The target is a DinB superfamily protein.

Target sequence: MAFLSWDENHPEPTEYNDYYGGYISLVTEPNVIQMLIQQGQKVHTYLQRLSPEQADYRYAEGKWSVREMIGHLIDTERIMAYRALSIARGERQSLPGYDQDAYVEHAGFGDRSLKSLSTEYDAQRNANVSLFNSFSDEQTRRTGTANDAALSVRAVVHIIAGHERHHLNILREKYGIETGSV

Starting minibinder: DENREKSAELVVLLLEKVRRAIERGDRALAEKALRVYERNLKRYEAGDVDDDRSVFGAALFLGAAR

Here is the predicted structure of the unmutated complex.
């Protein structure tokens, strides 16, 4: 089974920038792909149950709404999946940075229905799980370069999972949104 | 606190990215880096150093390297 190549496949600290360490440490599951599937099912259920009032809530001025935070998760996974794809495919060029605030500012997530966002989230997660499961064991350890620092494929995938968990924790702790625990 | 120190470090790294982009003559990168720098400096000065946008967003912009 392709999922078995991801069993106990955590990145070493030399494979990513220190600032990602807090996100990667949130991945406690032995198989990050199974975490992505299970966590994605929980997010799907969540999006089905959010009220419009909850989706538009901001816990303080200047903070993202729940809808914007979901959109940010979608955007971040897309960018990071591109990085994983590129590195696994042998890309040697330094990968560009991503301005998440500009993306949320220009996205108009407030004008998108929760159903539309849920559809995009699910489709992307399914496509990325398929992509990541296609990688050989060697490809998961392959590293790329962005401004002189290493970033491995397996580190990128762990960042997707941990970053999402980070924001699900914020939704629970600061927005009062029950995100559940598996 | 730890988030405030991380934010200050990231603001400095963002400014360094602006400087390097200017030295390379990469105007588009310099302008983008300057906008991200100014946004994060403003957040730092306002005490808006929560982990959600101030630290992770800067790391995403800086990519894998600093």
């Amino acid at each position: 089974m392709a999922f078995l190549s991801w069993d106990e496949n955590h990145p070493e600290p030399t494979e990513y920038n220190d600032y990602y360490g807090g996100y990667i440490s949130l991945v406690t599951e032995p198989n990050v792909i199974q975490m992505l599937i299970q966590q994605g099912q929980k997010v799907h259920t969540y999006l089905q149950r959010l009220s419009p009032e909850q989706a538009d809530y901001r816990y303080a001025e200047g903070k993202w709404s729940v809808r914007e935070m979901i959109g940010h998760l979608i955007d971040t996974e897309r960018i990071m999946a591109y990085r994983a794809l590129s590195i696994a495919r042998g890309e040697r060029q330094s990968l560009p940075g991503y301005d998440q605030d500009a993306y949320v500012e220009h996205a108009g997530f407030g004008d998108r229905s929760l159903k539309s966002l849920s559809t995009e989230y699910d489709a992307q997660r399914n496509a990325n799980v398929s992509l990541f499961n296609s990688f050989s064991d060697e490809q998961t350890r392959r590293t790329g370069t962005a401004n002189d620092a290493a970033l491995s494929v397996r580190a990128v995938v762990h960042i997707i999972a941990g970053h999402e968990r980070h924001h699900l924790n914020i939704l629970r702790e600061k927005y009062g949104i029950e995100t559940g625990s598996v | 606190d730890e988030n405030r120190e991380k934010s200050a470090e990231l603001v400095v790294l963002l400014l360094e990215k602006v400087r390097r982009a200017i030295e390379r003559g990469d105007r588009a990168l310099a302008e983008k880096a300057l906008r991200v720098y100014e946004r994060n400096l403003k957040r730092y000065e306002a005490g808006d150093v929560d982990d959600d946008r101030s630290v992770f967003g800067a790391a995403l912009f800086l990519g894998a390297a600093r």

All structures and binding effects described here are computed, and none has been measured.

Round 1 makes two substitutions in the binder, Arg53Gln and Phe56Glu, which together are predicted to stabilize the complex. Phe56, in helix 3, packed against target residues including Tyr20, Tyr23 and His163. Glutamate instead hydrogen-bonds to the target's Tyr23, His72, Gln100, His163 and His167, a polar cluster that seems well suited to a carboxylate. In the preceding loop, Gln53 gives up arginine's salt bridge to target Asp101, but removes a positive charge near target Lys63 and bonds to the backbone of target Trp64. Either change could account for the gain, and this variant becomes the template for subsequent substitutions.

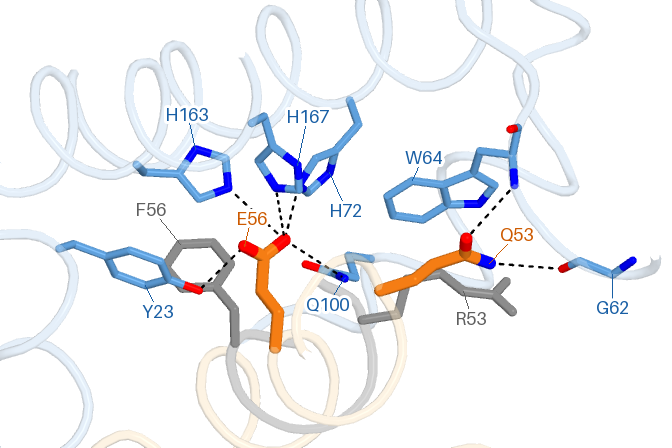
Phe56Glu and Arg53Gln with target Tyr23, Trp64, His72, His163 and His167, showing old side chains in gray, new ones in orange and target residues in blue. Dashes in these pictures mark polar contacts in a single prediction; the text follows the consensus of the predictions, so the two can differ.

Round 2 tries Lys32Thr, Val36Lys and Ala59Leu, giving a much poorer predicted binder. In helix 2, Lys32 grazed target Gly97 and Val36 rested against target Asp99, while Ala59 in helix 3 packed on target Tyr19. The variant cannot be placed reliably, so the cause is unclear. The template stays.

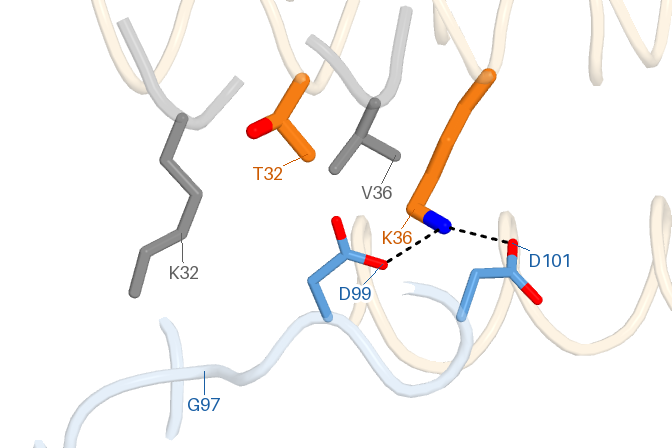
Val36Lys and Lys32Thr beside target Gly97, Asp99 and Asp101.

In round 3, Glu9Leu and Gln53Glu are predicted to destabilize the complex severely, leaving its arrangement uncertain. Leucine cannot keep the hydrogen bond from Glu9, in helix 1, to target Tyr19. Gln53 lay against target Lys63 and Trp64, and although an acid beside a lysine looks attractive, this pair is dropped.

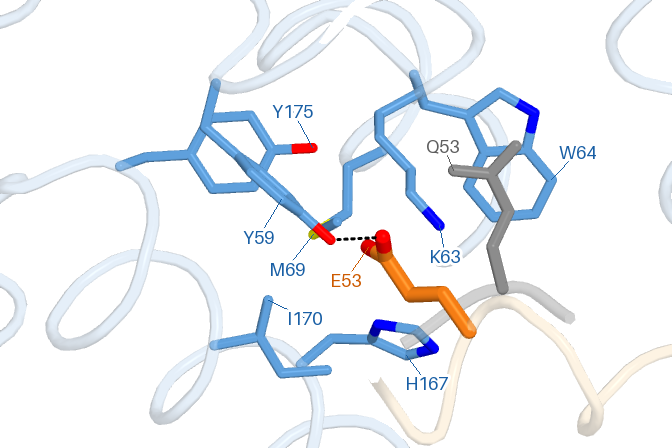
Gln53Glu near target Tyr59, Lys63 and Trp64.

Round 4 tests Arg39Gln alone, and the result is a far poorer predicted binder with no dependable placement. From helix 2, Arg39 formed a salt bridge with target Asp99 and packed against target Asp101. Glutamine is shorter and neutral, which suggests that this acidic patch needs arginine's charge or reach.

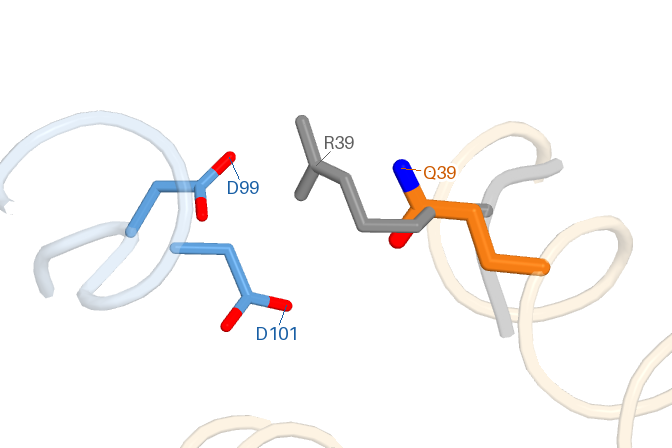
Arg39Gln beside target Asp99 and Asp101.

Round 5 combines Asp50Tyr, Leu62Tyr and Gly63Leu, which are predicted to destabilize the complex greatly. The loop residue Asp50 paired with target Lys63, a salt bridge tyrosine cannot make. In helix 3, Leu62 made a backbone hydrogen bond to target Asn147, and Gly63 brushed target Tyr20 and Asn147. Added bulk may crowd that spot, though the model is too uncertain to show it.

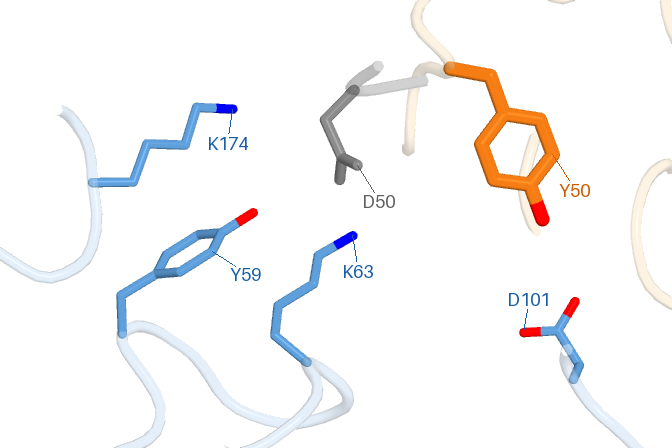
Asp50Tyr, with the variant laid onto the earlier design's pose, near target Tyr59, Lys63 and Asp101.

With Arg39Tyr, round 6 yields a much poorer predicted binder whose position is unresolved. Tyrosine is large and can donate a hydrogen bond, yet it fails as glutamine did. Both lack a positive charge, pointing to the salt bridge with target Asp99 as the likely reason. The template keeps Arg39.

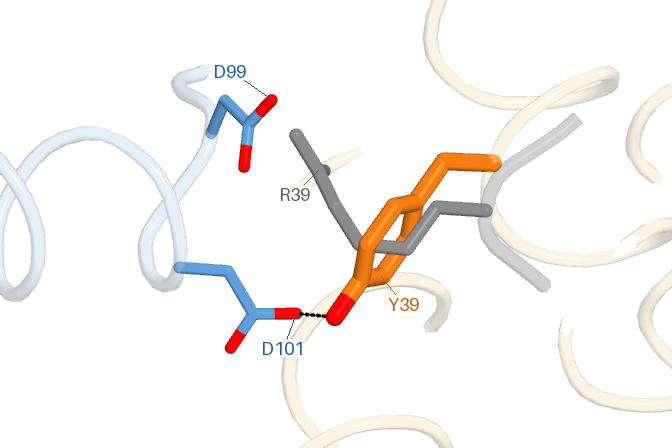
Arg39Tyr beside target Asp99 and Asp101.

Round 7 pairs Arg43His with Asp48Tyr and is predicted to destabilize the complex sharply. Arg43 in helix 2 formed a salt bridge with target Asp101, as did the loop's Asp48 with target Lys63. No trustworthy arrangement emerges, but mostly neutral histidine and uncharged tyrosine would probably forfeit both pairings.

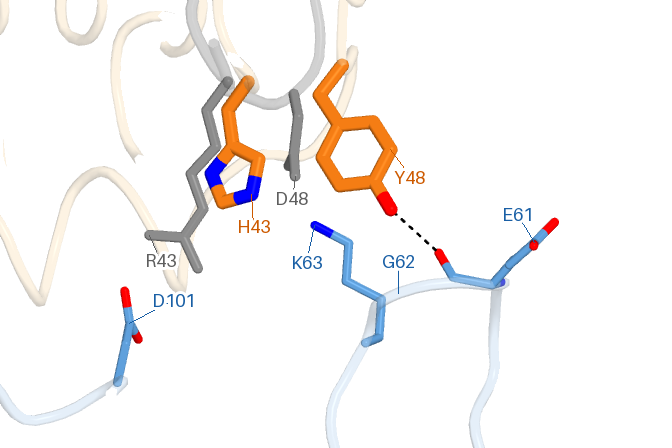
Asp48Tyr and Arg43His near target Gly62, Lys63 and Asp101.

Asp50Glu, Asp52Gln and Phe61Leu, in round 8, make a far poorer predicted binder that has no clear docking position. Glu50 retains the charge that paired with target Lys63, though on a longer arm. The loop's Asp52 hydrogen-bonded to target Tyr59 and packed on target Ile170, while Phe61 in helix 3 lay against target Tyr98. These fairly conservative swaps may disturb a close fit, but none can be singled out.

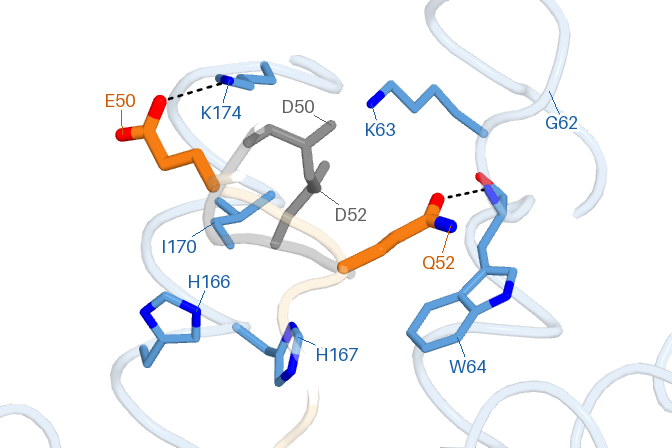
Asp52Gln and Asp50Glu near target Lys63, His166, Ile170 and Lys174.

Round 9 brings Val36Leu, Arg39Ser and Asp51Lys, predicted to destabilize the complex heavily and leave its geometry in doubt. Serine removes the charge facing target Asp99, consistent with the other losses at binder position 39. Leu36 adds bulk beside the same aspartate, and Lys51 reverses the charge of a loop residue that rested on target His166. The template is unchanged.

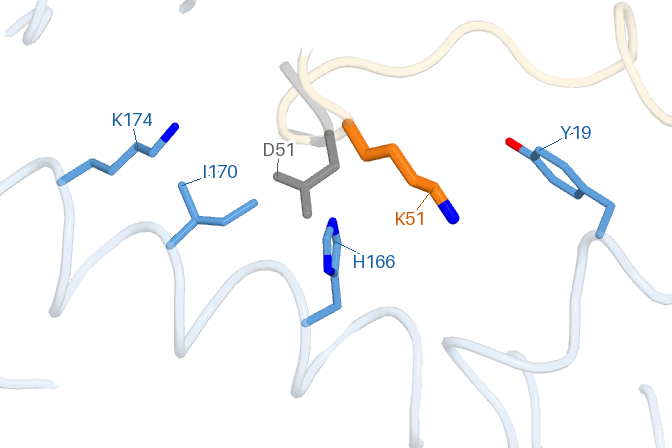
Asp51Lys near target His166, Ile170 and Lys174.

Round 10, with Arg43Glu, Leu62Arg and Gly63Val, produces a much poorer predicted binder. Glu43 would face target Asp101 with a like charge where arginine made a salt bridge. The other substitutions again enlarge the helix 3 residues near target Asn147. Repulsion and crowding are both plausible, with no reliable model to separate them.

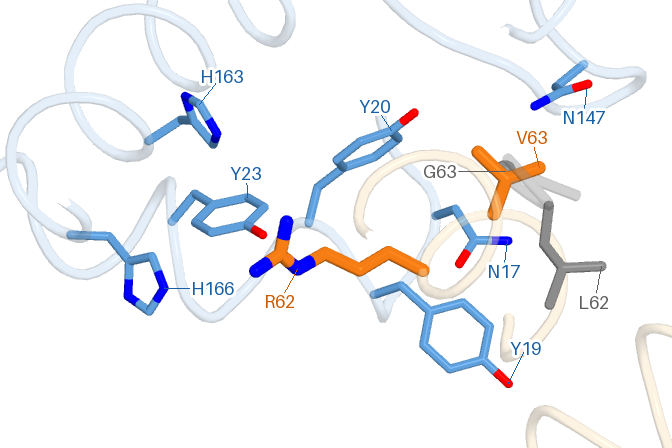
Gly63Val and Leu62Arg, with the variant laid onto the earlier design's pose, near target Tyr19, Tyr20 and Asn147.

In round 11, Leu13Gln and Arg24Leu leave predicted binding essentially unchanged. Both sit in helix 1. Glutamine loses Leu13's packing on target Tyr19, and position 24 makes no lasting contact with either side chain. The leucine contact appears dispensable here, but the pair is not carried forward.

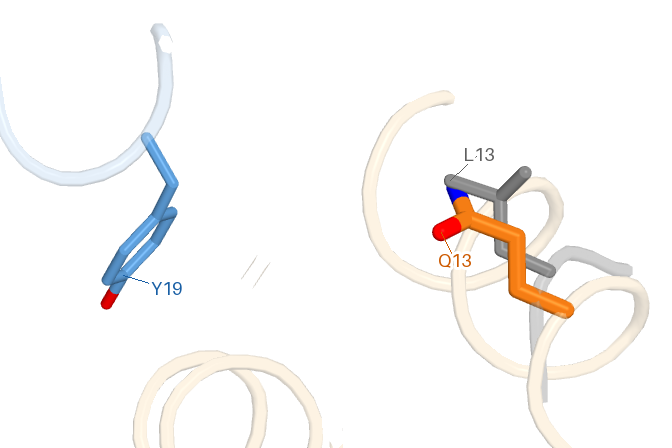
Leu13Gln beside target Tyr19.

Round 12 introduces Ser54Asp and Arg66Lys, which are predicted to destabilize the complex. Ser54 in helix 3 only skimmed target Lys63, and the terminal Arg66 was in faint contact with target Asn17 and Asp18. The variant's placement is uncertain, and these light contacts do not explain the decline.

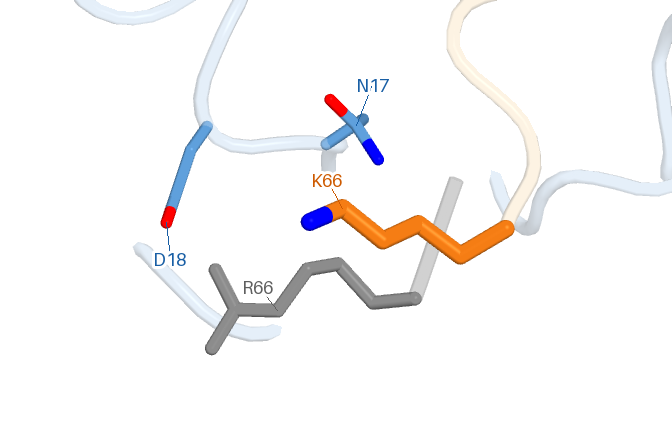
Arg66Lys near target Asn17 and Asp18.

Leu10Lys, the sole substitution in round 13, gives a poorer predicted binder without a settled position. Leu10 in helix 1 packed on target Tyr19. A charged, flexible lysine is probably a worse partner for that ring, so the template retains leucine.

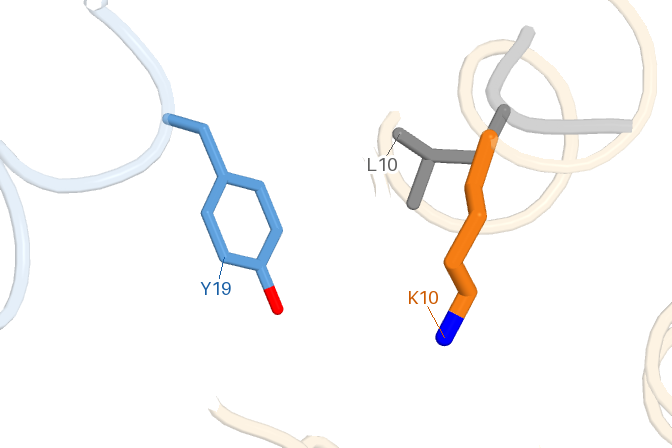
Leu10Lys beside target Tyr19.

Round 14 makes Leu60Phe, which is predicted to stabilize the complex. From helix 3, leucine only grazed the surrounding pocket, whereas phenylalanine packs against the target's Tyr20, Tyr23, Met80, Tyr98 and His163. The larger, flat ring seems to fill an aromatic-rich space that leucine left loose. As the only change, it earns the credit and joins the template.

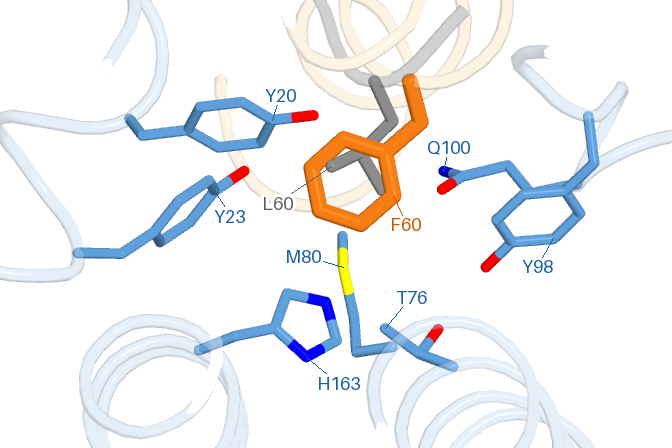
Leu60Phe among target Tyr20, Tyr23, Met80, Tyr98 and His163.

Round 15 adds Lys32Gln, Ala59Ile and Ala64Thr, and the result is a better predicted binder. Gln32 hydrogen-bonds to the backbone of target Gly97, where lysine had no stable contact. Ile59 extends alanine's packing on target Tyr19 to Tyr20. In helix 3, Thr64 trades a backbone bond to target Tyr20 for packing on target Arg83 and Tyr98 and a bond to the latter's backbone. Elsewhere, the binder's Lys17 and Arg20 gain hydrogen bonds to target Asn147, and Phe60 reaches target Ile159. The individual contributions are unknown, and all three substitutions enter the template.

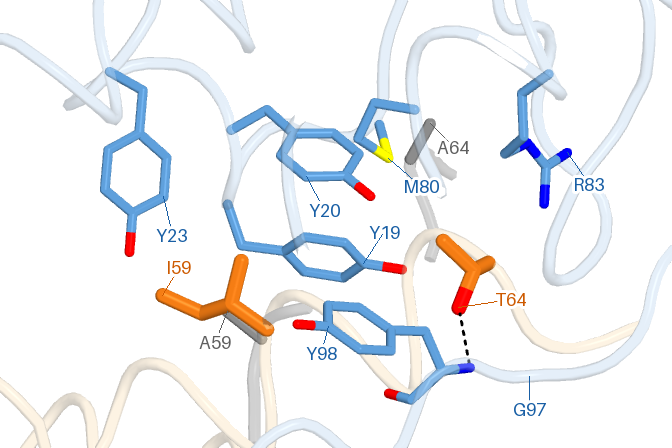
Ala64Thr and Ala59Ile, with the old binder laid onto the new pose, near target Tyr19, Tyr20, Arg83 and Tyr98.

In round 16, Asp52Phe is predicted to destabilize the complex substantially. Aspartate hydrogen-bonded to target Tyr59 and formed a salt bridge with target Lys174. The ring instead packs against the target's Trp64, Met69, His166, His167 and Ile170. Binder Asp51 picks up target Tyr59 and Lys63, but Arg20, Gln32 and Asp50 lose their polar links to the target. The new packing apparently cannot repay those losses, and Asp52 stays.

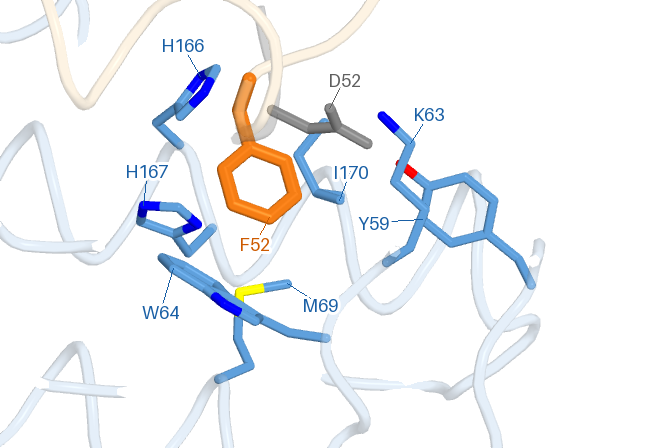
Asp52Phe among target Tyr59, Trp64, Met69, His166 and Ile170.

Round 17 tries Val12Ala and Asp51Glu, making a far poorer predicted binder. Position 12 in helix 1 has no persistent target contact before or after, and Glu51 keeps the backbone hydrogen bond to target His166. Farther away, binder Leu62 gains a backbone bond to target Asn147, while Arg20 and Gln32 lose their hydrogen bonds and Asp52 its salt bridge. A shift in how the binder sits may be responsible.

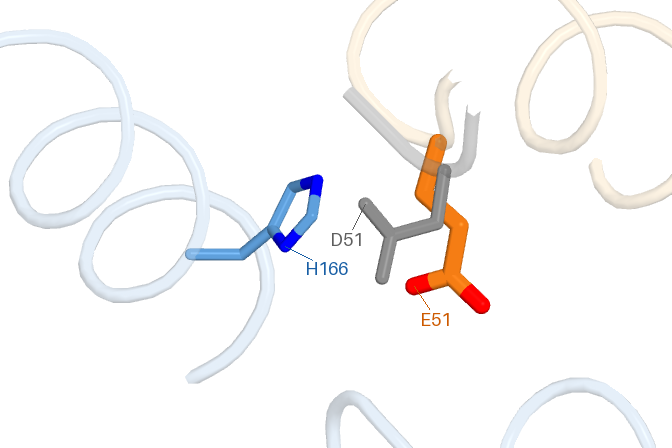
Asp51Glu beside target His166.

Round 18 couples Arg20Tyr with Asp51Glu, and the pair is predicted to destabilize the complex. In helix 1, arginine's hydrogen bond to target Asn147 gives way to a glancing contact with target Asp148. Glu51 still bonds to target His166, but the binder's Gln32, Phe61 and Thr64 lose their bonds to the backbone of target Gly97 and Tyr98. Asp51Glu appears in two losing variants, which makes it suspect, though it is never tested alone.

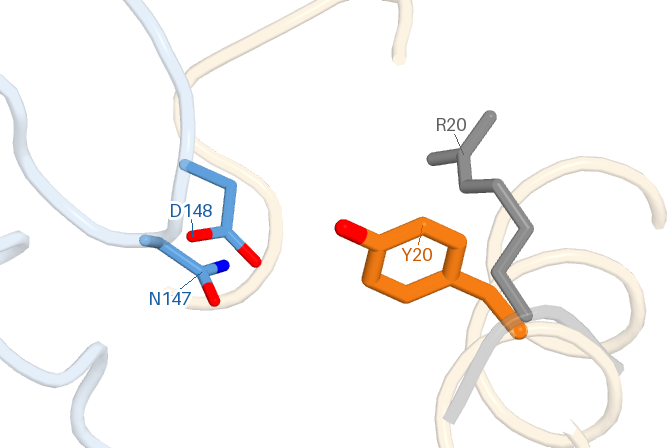
Arg20Tyr near target Asn147 and Asp148.

The best design is the template from round 15, carrying Lys32Gln, Arg53Gln, Phe56Glu, Ala59Ile, Leu60Phe and Ala64Thr. It is a far better predicted binder than the starting design, with a confidently modelled interface.

Final sequence: DENREKSAELVVLLLEKVRRAIERGDRALAEQALRVYERNLKRYEAGDVDDDQSVEGAIFFLGTAR

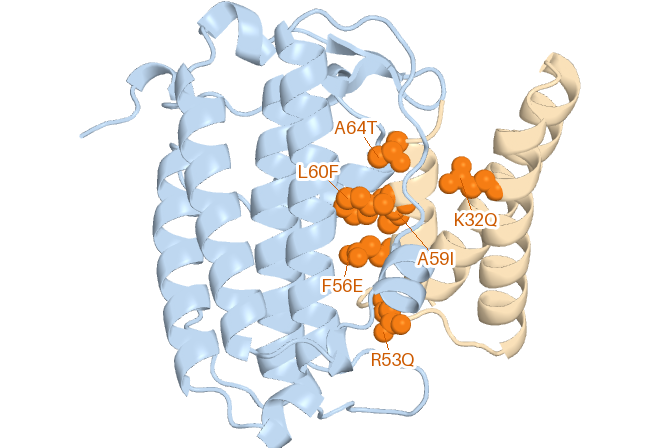
The whole final complex, with the target in pale blue, the binder in pale orange and side chains that differ from the start as orange spheres.

For this target, the predictions favor a helix 3 that offers both polar and aromatic partners: Glu56 for the target's histidine cluster, and Phe60 for the pocket lined by target Tyr20, Tyr23, Met80 and Tyr98. Binder Leu10 and Ile59 supply nonpolar packing on target Tyr19, while Gln32, Phe61 and Thr64 hydrogen-bond to the backbone of target Gly97 and Tyr98.

They also favor matched charges around that core. The binder's Arg39 and Arg43 face target Asp99 and Asp101, and its loop presents Asp48 and Asp50 to target Lys63 and Asp52 to target Lys174, with a neutral Gln53 alongside. The clearest changes to avoid are removing the charge at binder position 39, putting phenylalanine at 52 and placing lysine at 10. Enlarging binder residues 62 and 63 or lengthening Asp51 also looks risky, although that evidence comes only from combined substitutions.